Researcher: The target is the small subunit of acetolactate synthase 2 from Gammaproteobacteria: MKHTLFIVAKQRPEVLERLLRVTRHRGFSIINMQVHLNDEGLIEVNMQVQSARAVTLLSNQLDKLIDVTCCEVLNNANSAHCANE

The starting antibody Fv, numbered sequentially along each chain, is: VH: EVQLQESGPSLVKPSQTLSLTCSVTGDSITLNYWSWIRKFPGNKLEYMGYISTDGDAYYHPSLKSRISITRDTSKNQHYLQLSSVTTEDTATYYCANAMRRYWGEGTLVTVSA VL: DIVLTQSPATLSVTPGDSVSLSCRASQSISRSLHWYQQKSHESPRLLIKYGTIRESGIPSRFSGSGSGTDFTLSINSVETEDFGMYFCQQSQNLPYTFGGGTKLEIK

Structure prediction before any mutation:
Amino acid sequence: MKHTLFIVAKQRPEVLERLLRVTRHRGFSIINMQVHLNDEGLIEVNMQVQSARAVTLLSNQLDKLIDVTCCEVLNNANSAHCANE
Amino acid sequence: EVQLQESGPSLVKPSQTLSLTCSVTGDSITLNYWSWIRKFPGNKLEYMGYISTDGDAYYHPSLKSRISITRDTSKNQHYLQLSSVTTEDTATYYCANAMRRYWGEGTLVTVSA
Amino acid sequence: DIVLTQSPATLSVTPGDSVSLSCRASQSISRSLHWYQQKSHESPRLLIKYGTIRESGIPSRFSGSGSGTDFTLSINSVETEDFGMYFCQQSQNLPYTFGGGTKLEIK
């Protein structure tokens, strides 16, 4: 099952490593990942993942990471919400 | 939780320097980017610039010769200075955080002889 | 500079109507389009970020759609507190720019 996640985080040296580590530990394969550092010190991540596991296992864990301010699964157009940090 | 408050004079004469303070509570100004935005009569909004977590500033190119954004980390405040003002600088001035989730209340500055 | 064109300039409606507000960018801004509401004598309020993502605390009757150059803010069943100005803003390229606004007013 493929899913696209949109993640926004404050830029810290370790934040991308943490995103990748959580994704690996939750059993998700990354198919595609695009990272953009915007001009206000936020990283904007588009990440396509694949797993037999429920995507909420990944999105809920990513949402709890320090410095992550938004984590949304983009396949639900009417209920997309950023995590409140 | 995060609150921003602009302060400074409401009336400035042409050719003088406009100086405003943004006081921040509920967050450390060294941990975020902080912006200045102004709204002209007629509802036109202009993004003026920001100060980064490291204290570096960005300025709108049309203002670059006249604008300064600075901070005092011990007071948790950041500042806008706009030199050589004209009546075209009359506007409501706002400070805001990154992504403009939190805004100050705004302060009207009138430039008039 | 990226120009954002909002239409219509004014939209007169009765409470309970559903409306759509348009914002068009002069070049692609991907998802970097944000919507604000501003009522008289108030500060702007962030409604929608990144084209489609509703800010925390914003009622579900507000929704955003679009990417690239064409973006829409939709309000299902307008309420009396929704009247005011609506602005779009892009954060793809500096200088960041705002649209000219749409005034939502009671008919």
């Amino acid at each position: 099952m493929k899913h696209t996640l949109f993640i926004v985080a404050k830029q810290r040296p370790e934040v991308l490593e943490r995103l990748l580590r959580v994704t690996r530990h939750r059993g998700f394969s990354i198919i595609n990942m695009q990272v953009h550092l915007n001009d206000e010190g936020l990283i904007e991540v588009n990440m396509q993942v694949q797993s037999a596991r429920a995507v909420t296992l990944l999105s809920n864990q990513l949402d709890k990471l320090i410095d992550v301010t938004c984590c949304e699964v983009l396949n639900n157009a009417n209920s997309a919400h950023c995590a409140n940090e | 939780e995060v609150q921003l408050q602009e302060s400074g004079p409401s009336l400035v004469k042409p050719s003088q320097t406009l100086s405003l303070t943004c006081s921040v509570t509920g967050d450390s100004i060294t941990l975020n980017y902080w912006s200045w935005i102004r709204k002209f009569p007629g509802n036109k909004l202009e993004y003026m610039g920001y100060i980064s977590t490291d204290g570096d500033a960005y300025y709108h190119p049309s203002l670059k010769s006249r604008i300064s954004i600075t901070r005092d980390t011990s007071k948790n405040q950041h500042y806008l200075q706009l030199s050589s003002v004209t009546t075209e600088d009359t506007a409501t001035y706002y400070c805001a955080n990154a992504m403009r989730r939190y805004w100050g209340e705004g302060t009207l500055v009138t430039v008039s002889a | 500079d990226i120009v954002l064109t909002q239409s219509p300039a004014t939209l007169s409606v009765t409470p309970g109507d559903s409306v759509s507000l348009s914002c068009r960018a002069s070049q692609s801004i991907s998802r970097s389009l944000h919507w604000y509401q501003q009522k008289s004598h108030e500060s702007p309020r962030l409604l929608i970020k990144y084209g489609t993502i509703r800010e925390s605390g914003i009622p579900s009757r507000f929704s955003g759609s679009g990417s690239g150059t064409d973006f829409t803010l939709s309000i299902n069943s307008v309420e009396t507190e929704d009247f005011g100005m609506y602005f779009c803003q892009q954060s793809q390229n500096l200088p960041y720019t705002f649209g000219g606004g749409t005034k939502l007013e009671i008919k």

Modeller: All structures and effects on binding here are computed, so they are presumably reasonable guesses rather than measurements.

Researcher: What does H:Y50F + L:Y50F do?

Modeller: It is predicted to impair binding severely. H:Y50, in CDR-H2, hydrogen-bonds to the backbone of target D39. L:Y50, in CDR-L2, lies against target F6, V8 and E44 and hydrogen-bonds to E44. Phenylalanine keeps the rings but lacks the hydroxyls, and no reliable complex emerges. One or both hydroxyls probably matter.

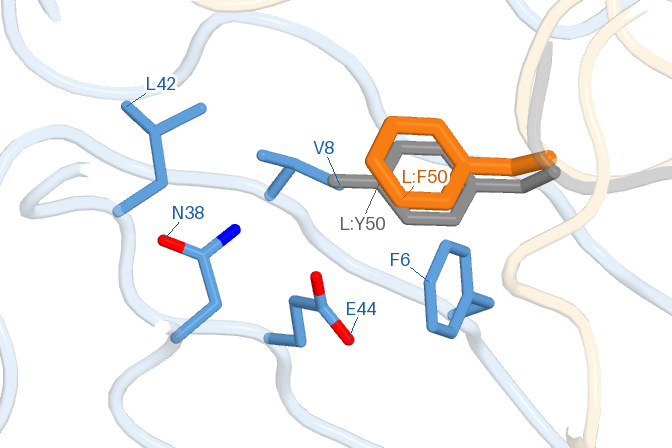
L:Y50F near target F6, V8 and E44, with the old side chain gray, the new one orange and target residues blue. In every panel, a dashed line is a polar contact in that particular model; the discussion ignores those that don't recur across predictions.

Researcher: And L:S30G + L:S32Y, in CDR-L1?

Modeller: Predicted affinity decreases. L:S30 has no lasting contact, and L:S32 only grazes target E44. The variant's placement is too uncertain to show whether glycine's flexibility or tyrosine's bulk is responsible.

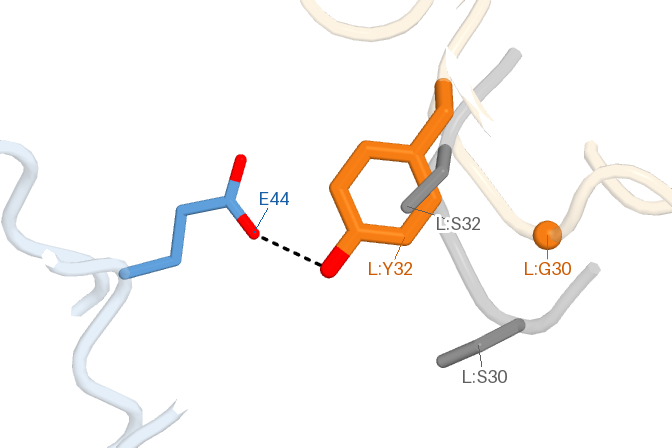
L:S30G + L:S32Y, with target E44.

Researcher: What about L:S32R + L:L94Q?

Modeller: That is expected to help greatly, and it becomes the reference. Where serine hardly reaches target E44, arginine forms a salt bridge with it and rests against target H36. In CDR-L3, glutamine lies against target D39 as leucine did, perhaps a more suitable polar neighbour. The new charge pair is a plausible explanation, though the swaps come together.

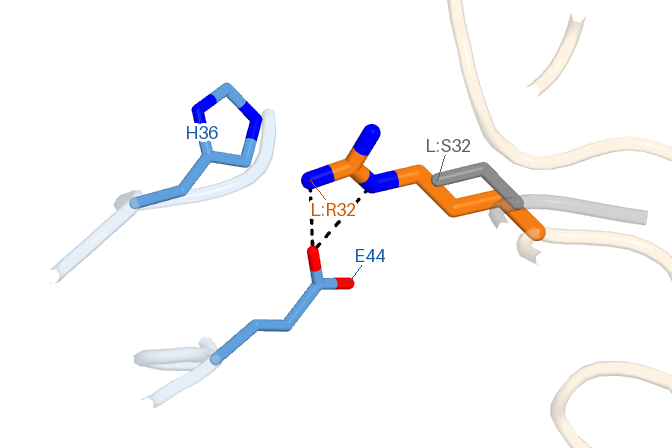
L:S32R with target H36 and E44.

Researcher: How does H:N32Y fare in CDR-H1?

Modeller: It is predicted to impair binding. Asparagine's hydrogen bond to target K10 gives way to simple packing. The antibody shifts, and H:Y47 and H:Y50 lose their packing against target E40. A compact polar group seems to suit this lysine better.

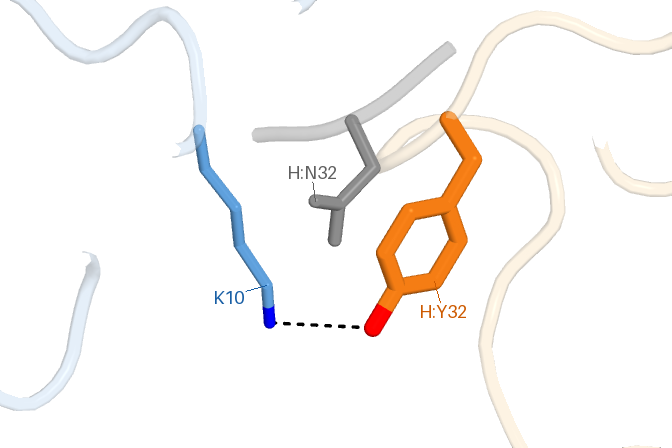
H:N32Y with target K10.

Researcher: And L:I53Q, in CDR-L2?

Modeller: It is expected to hurt. Isoleucine sits against target F6, C70 and E72. Glutamine adds a hydrogen bond to E72 but leaves F6, while the bonds from H:Y47 to target E40 and H:Y50 to target D39 disappear. The new polar contacts apparently cannot offset those losses.

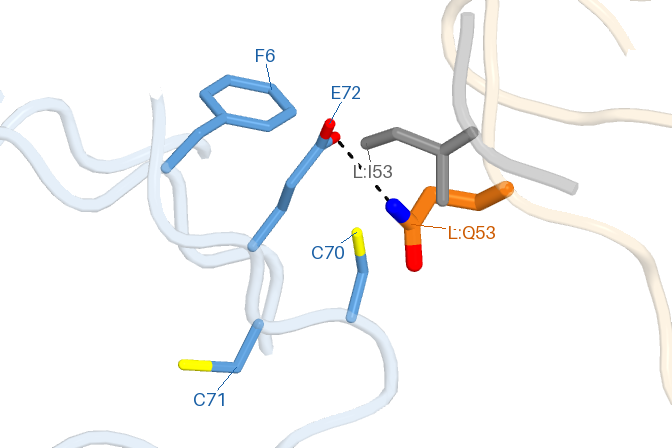
L:I53Q with target F6, C70 and E72.

Researcher: What happens with H:Y33W?

Modeller: Predicted affinity falls. This CDR-H1 tyrosine covers target E40 and G41. Tryptophan also reaches target D39, but H:Y50 loses its packing on E40, so the larger ring may disturb the fit around that loop.

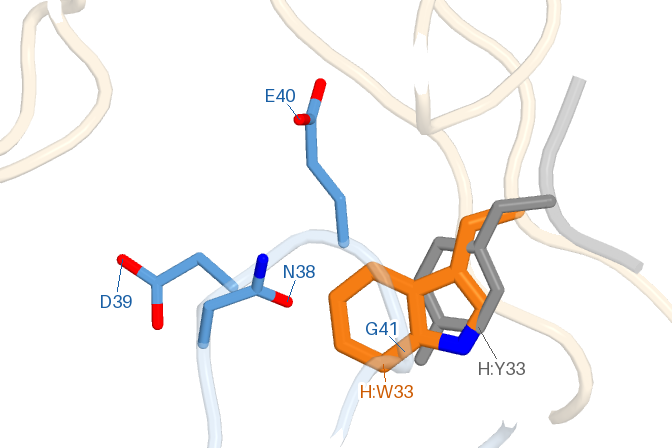
H:Y33W beside target D39, E40 and G41.

Researcher: What about L:R32T + L:N93L?

Modeller: Predicted affinity drops sharply, and the antibody shifts. Short, neutral threonine gives up the salt bridge to target E44 and the contact with H36. In CDR-L3, leucine loses asparagine's faint touch on target D39. I suspect the missing arginine, but neither swap is isolated.

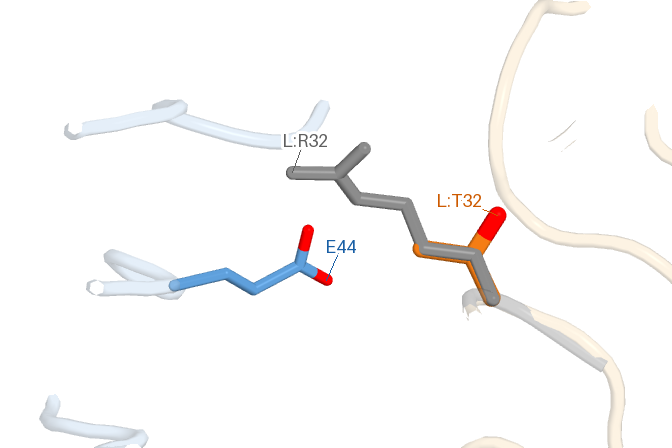
L:R32T near target E44, with the old binder laid onto the new pose.

Researcher: And L:R31Y, in CDR-L1?

Modeller: It is predicted to improve binding and joins the reference. Arginine here lies against target F6. Tyrosine keeps that contact, adds target H81 and hydrogen-bonds to N46. The backbone of L:Y50 also bonds to H81. A ring with a polar tip seems well matched to this mixed aromatic and polar patch.

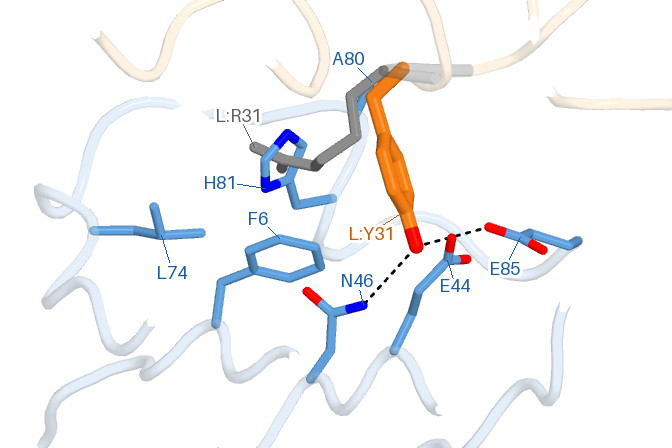
L:R31Y with target F6, N46 and H81.

Researcher: What does L:Y31R + L:Y96T do?

Modeller: It is expected to hurt badly. Arginine keeps target F6 but loses H81 and N46. In CDR-L3, L:Y96 lies against target D39 and E40 and bonds to the D39 backbone, whereas threonine makes no lasting contact. Either loss could contribute.

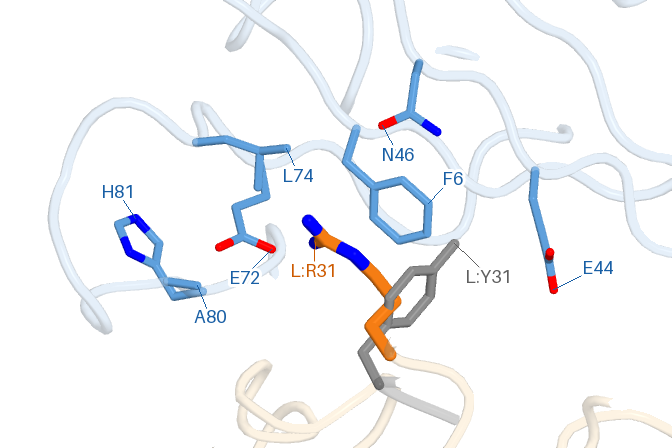
L:Y31R near target F6, N46 and H81.

Researcher: And L:Y31N + L:Y96N?

Modeller: Predicted affinity decreases steeply, with no dependable placement. Asparagine can hydrogen-bond, but probably lacks the reach and flat surface these tyrosines offer to target F6 and H81 and to the D39 loop. Their separate effects remain unknown.

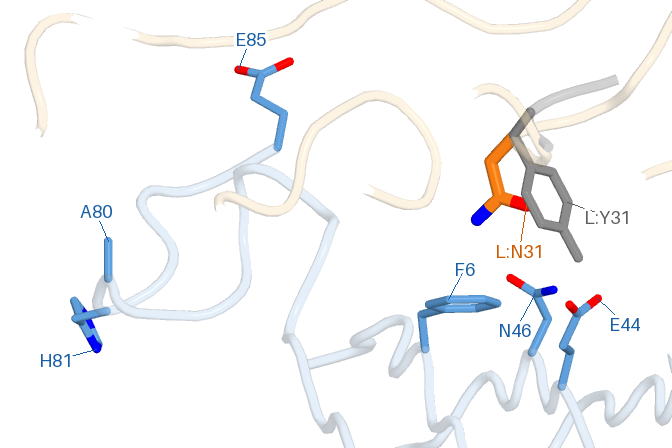
L:Y31N near target F6, N46 and H81.

Researcher: How about L:S30K?

Modeller: It is expected to help, and the reference takes it on. Serine merely brushes target A80 and E85. Lysine, longer and positive, forms a salt bridge with E85 and a hydrogen bond to the backbone of target N84. That seems to outweigh losing the bond from L:Y50 to target H81.

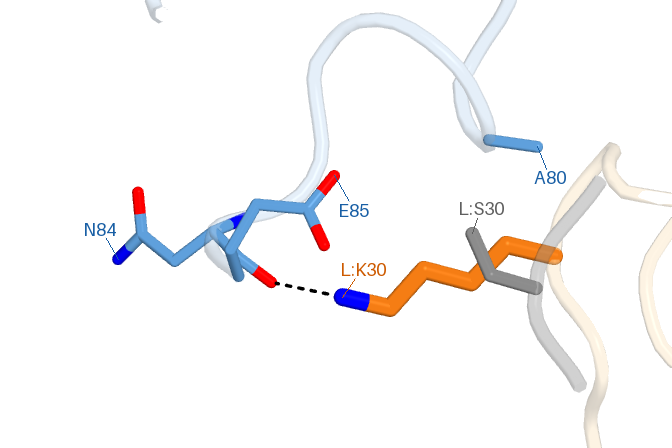
L:S30K with target A80, N84 and E85.

Researcher: What does L:Y31R do alone?

Modeller: It is predicted to impair binding heavily. Tyrosine's packing on target F6, A80 and H81 and its bond to N46 are replaced by contact with target L74. L:K30 also loses its salt bridge to target E85, so the ring may help hold the target's C-terminal end in place.

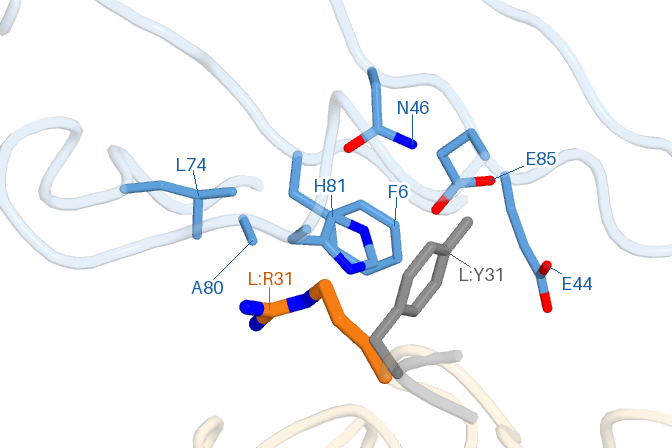
L:Y31R with target F6, N46, L74, A80 and H81.

Researcher: And H:T53S + H:A98T?

Modeller: Predicted affinity decreases. H:53, in CDR-H2, has no lasting target contact with either side chain. In CDR-H3, alanine touches target E40, whereas threonine meets L42 instead. H:N32 also loses its hydrogen bond to target K10.

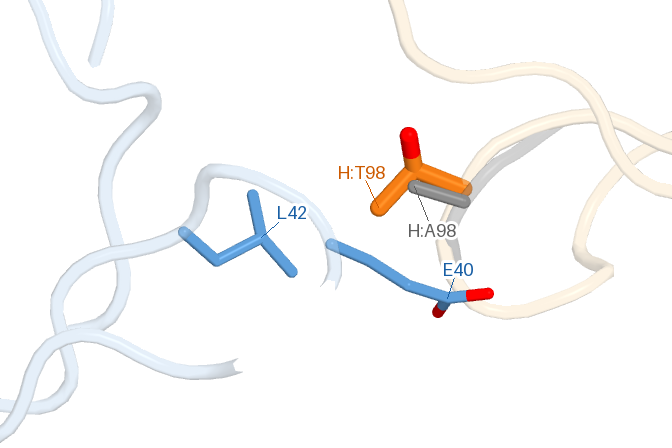
H:A98T with target E40 and L42.

Researcher: What about H:A98T by itself?

Modeller: That is also expected to hurt. The contact again moves from target E40 to L42, and the bond from H:N32 to target K10 goes. This swap is enough to incur a penalty, perhaps because a branched side chain fits less well.

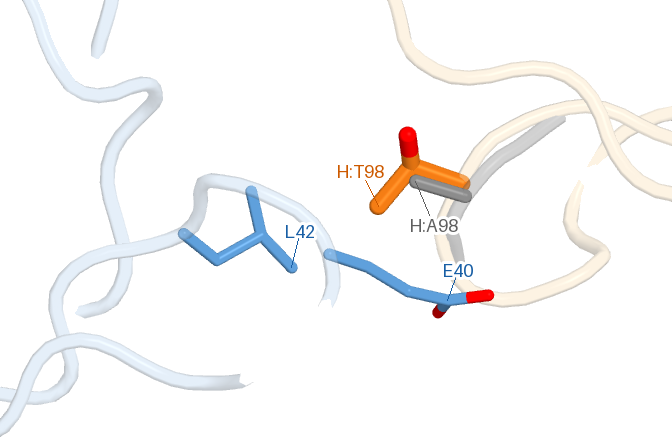
H:A98T alone, with target E40 and L42.

Researcher: And L:Q92S, in CDR-L3?

Modeller: It is predicted to impair binding. Neither residue holds a contact with the target, and although H:A98 loses touch with target E40, the contacts do not really explain the result.

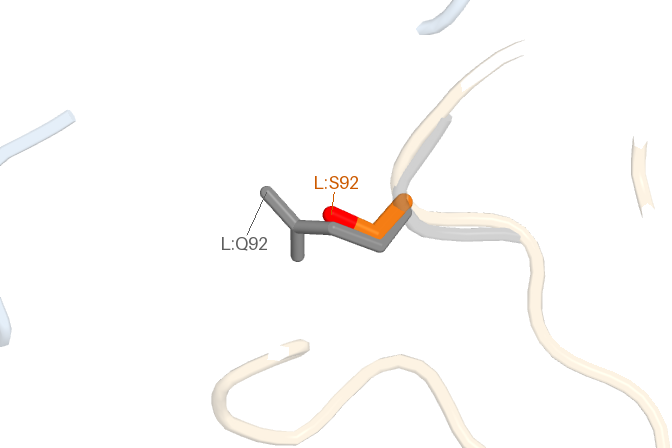
L:Q92S, with no target residue close enough to draw.

Researcher: What happens with L:Y50K?

Modeller: Predicted affinity falls a long way, and no trustworthy complex forms. Lysine could in principle pair with target E44, but it probably cannot replace a ring that covers target F6 and V8 while hydrogen-bonding to that glutamate.

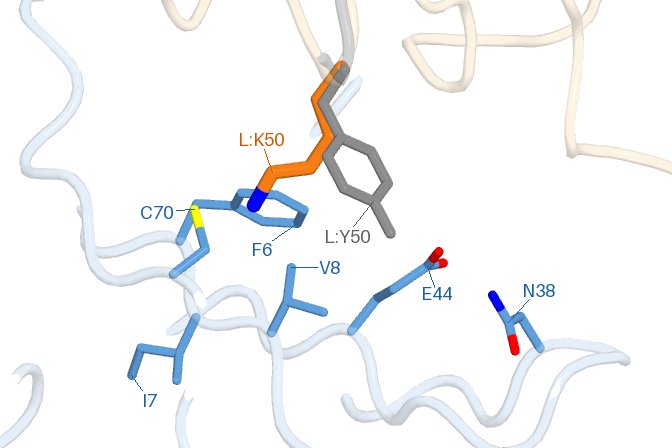
L:Y50K laid onto the earlier design's pose, near target F6, V8 and E44.

Researcher: And H:N32D + L:Q92S?

Modeller: Predicted affinity is essentially unchanged, so the reference stays. Aspartate turns the hydrogen bond with target K10 into a salt bridge, while L:92 remains away from the target. Since L:Q92S alone is expected to hurt, aspartate may be compensating, but it is not tested separately.

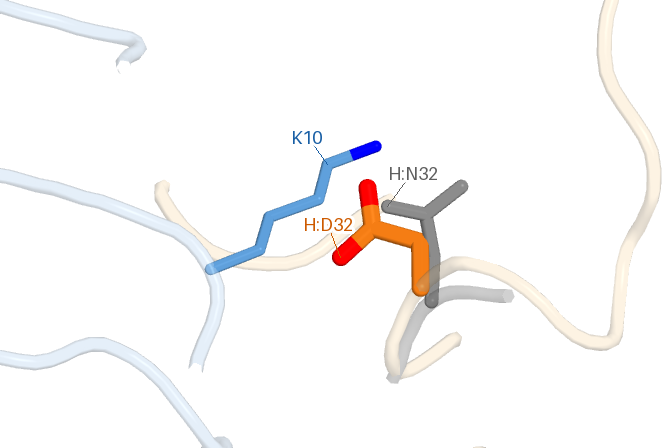
H:N32D with target K10.

Researcher: Which design comes out best overall?

Modeller: The one carrying L:S30K + L:R31Y + L:S32R + L:L94Q. It has a confidently modelled interface and is predicted to bind far better than the start.

Its sequence is: VH: EVQLQESGPSLVKPSQTLSLTCSVTGDSITLNYWSWIRKFPGNKLEYMGYISTDGDAYYHPSLKSRISITRDTSKNQHYLQLSSVTTEDTATYYCANAMRRYWGEGTLVTVSA VL: DIVLTQSPATLSVTPGDSVSLSCRASQSIKYRLHWYQQKSHESPRLLIKYGTIRESGIPSRFSGSGSGTDFTLSINSVETEDFGMYFCQQSQNQPYTFGGGTKLEIK

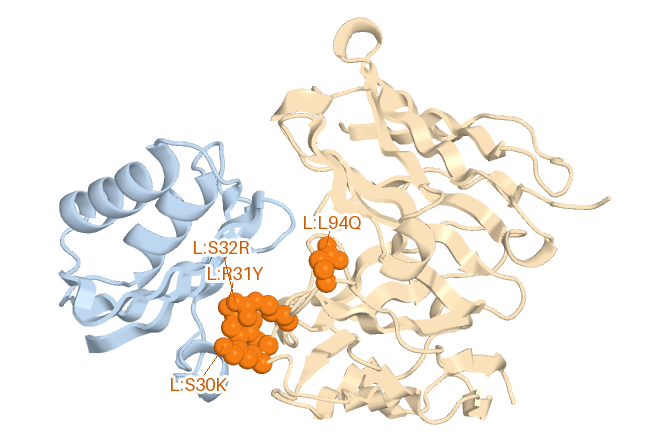
The final complex, with the target pale blue, the binder pale orange and side chains that differ from the start as orange spheres.

Researcher: What does this target want from a binder?

Modeller: The predictions favor long, positive side chains at L:30 and L:32, facing target E85 and E44. Around target F6, they favor tyrosines at L:31 and L:50, which combine packing with hydrogen bonds to N46 and E44, and nonpolar isoleucine at L:53.

The target's D39 to G41 loop is held by tyrosines H:Y33, H:Y47, H:Y50 and L:Y96, with L:Q94 against D39 and H:R100 forming a salt bridge to E40, though most of these are not varied individually. Target K10 seems to prefer a compact hydrogen-bond acceptor at H:32, either asparagine or possibly aspartate.

The predictions argue against extra bulk at H:32, H:33 and H:98, against shortening L:Q92, and against trading the tyrosines at L:31 and L:50 for positive charges, even with acidic residues nearby.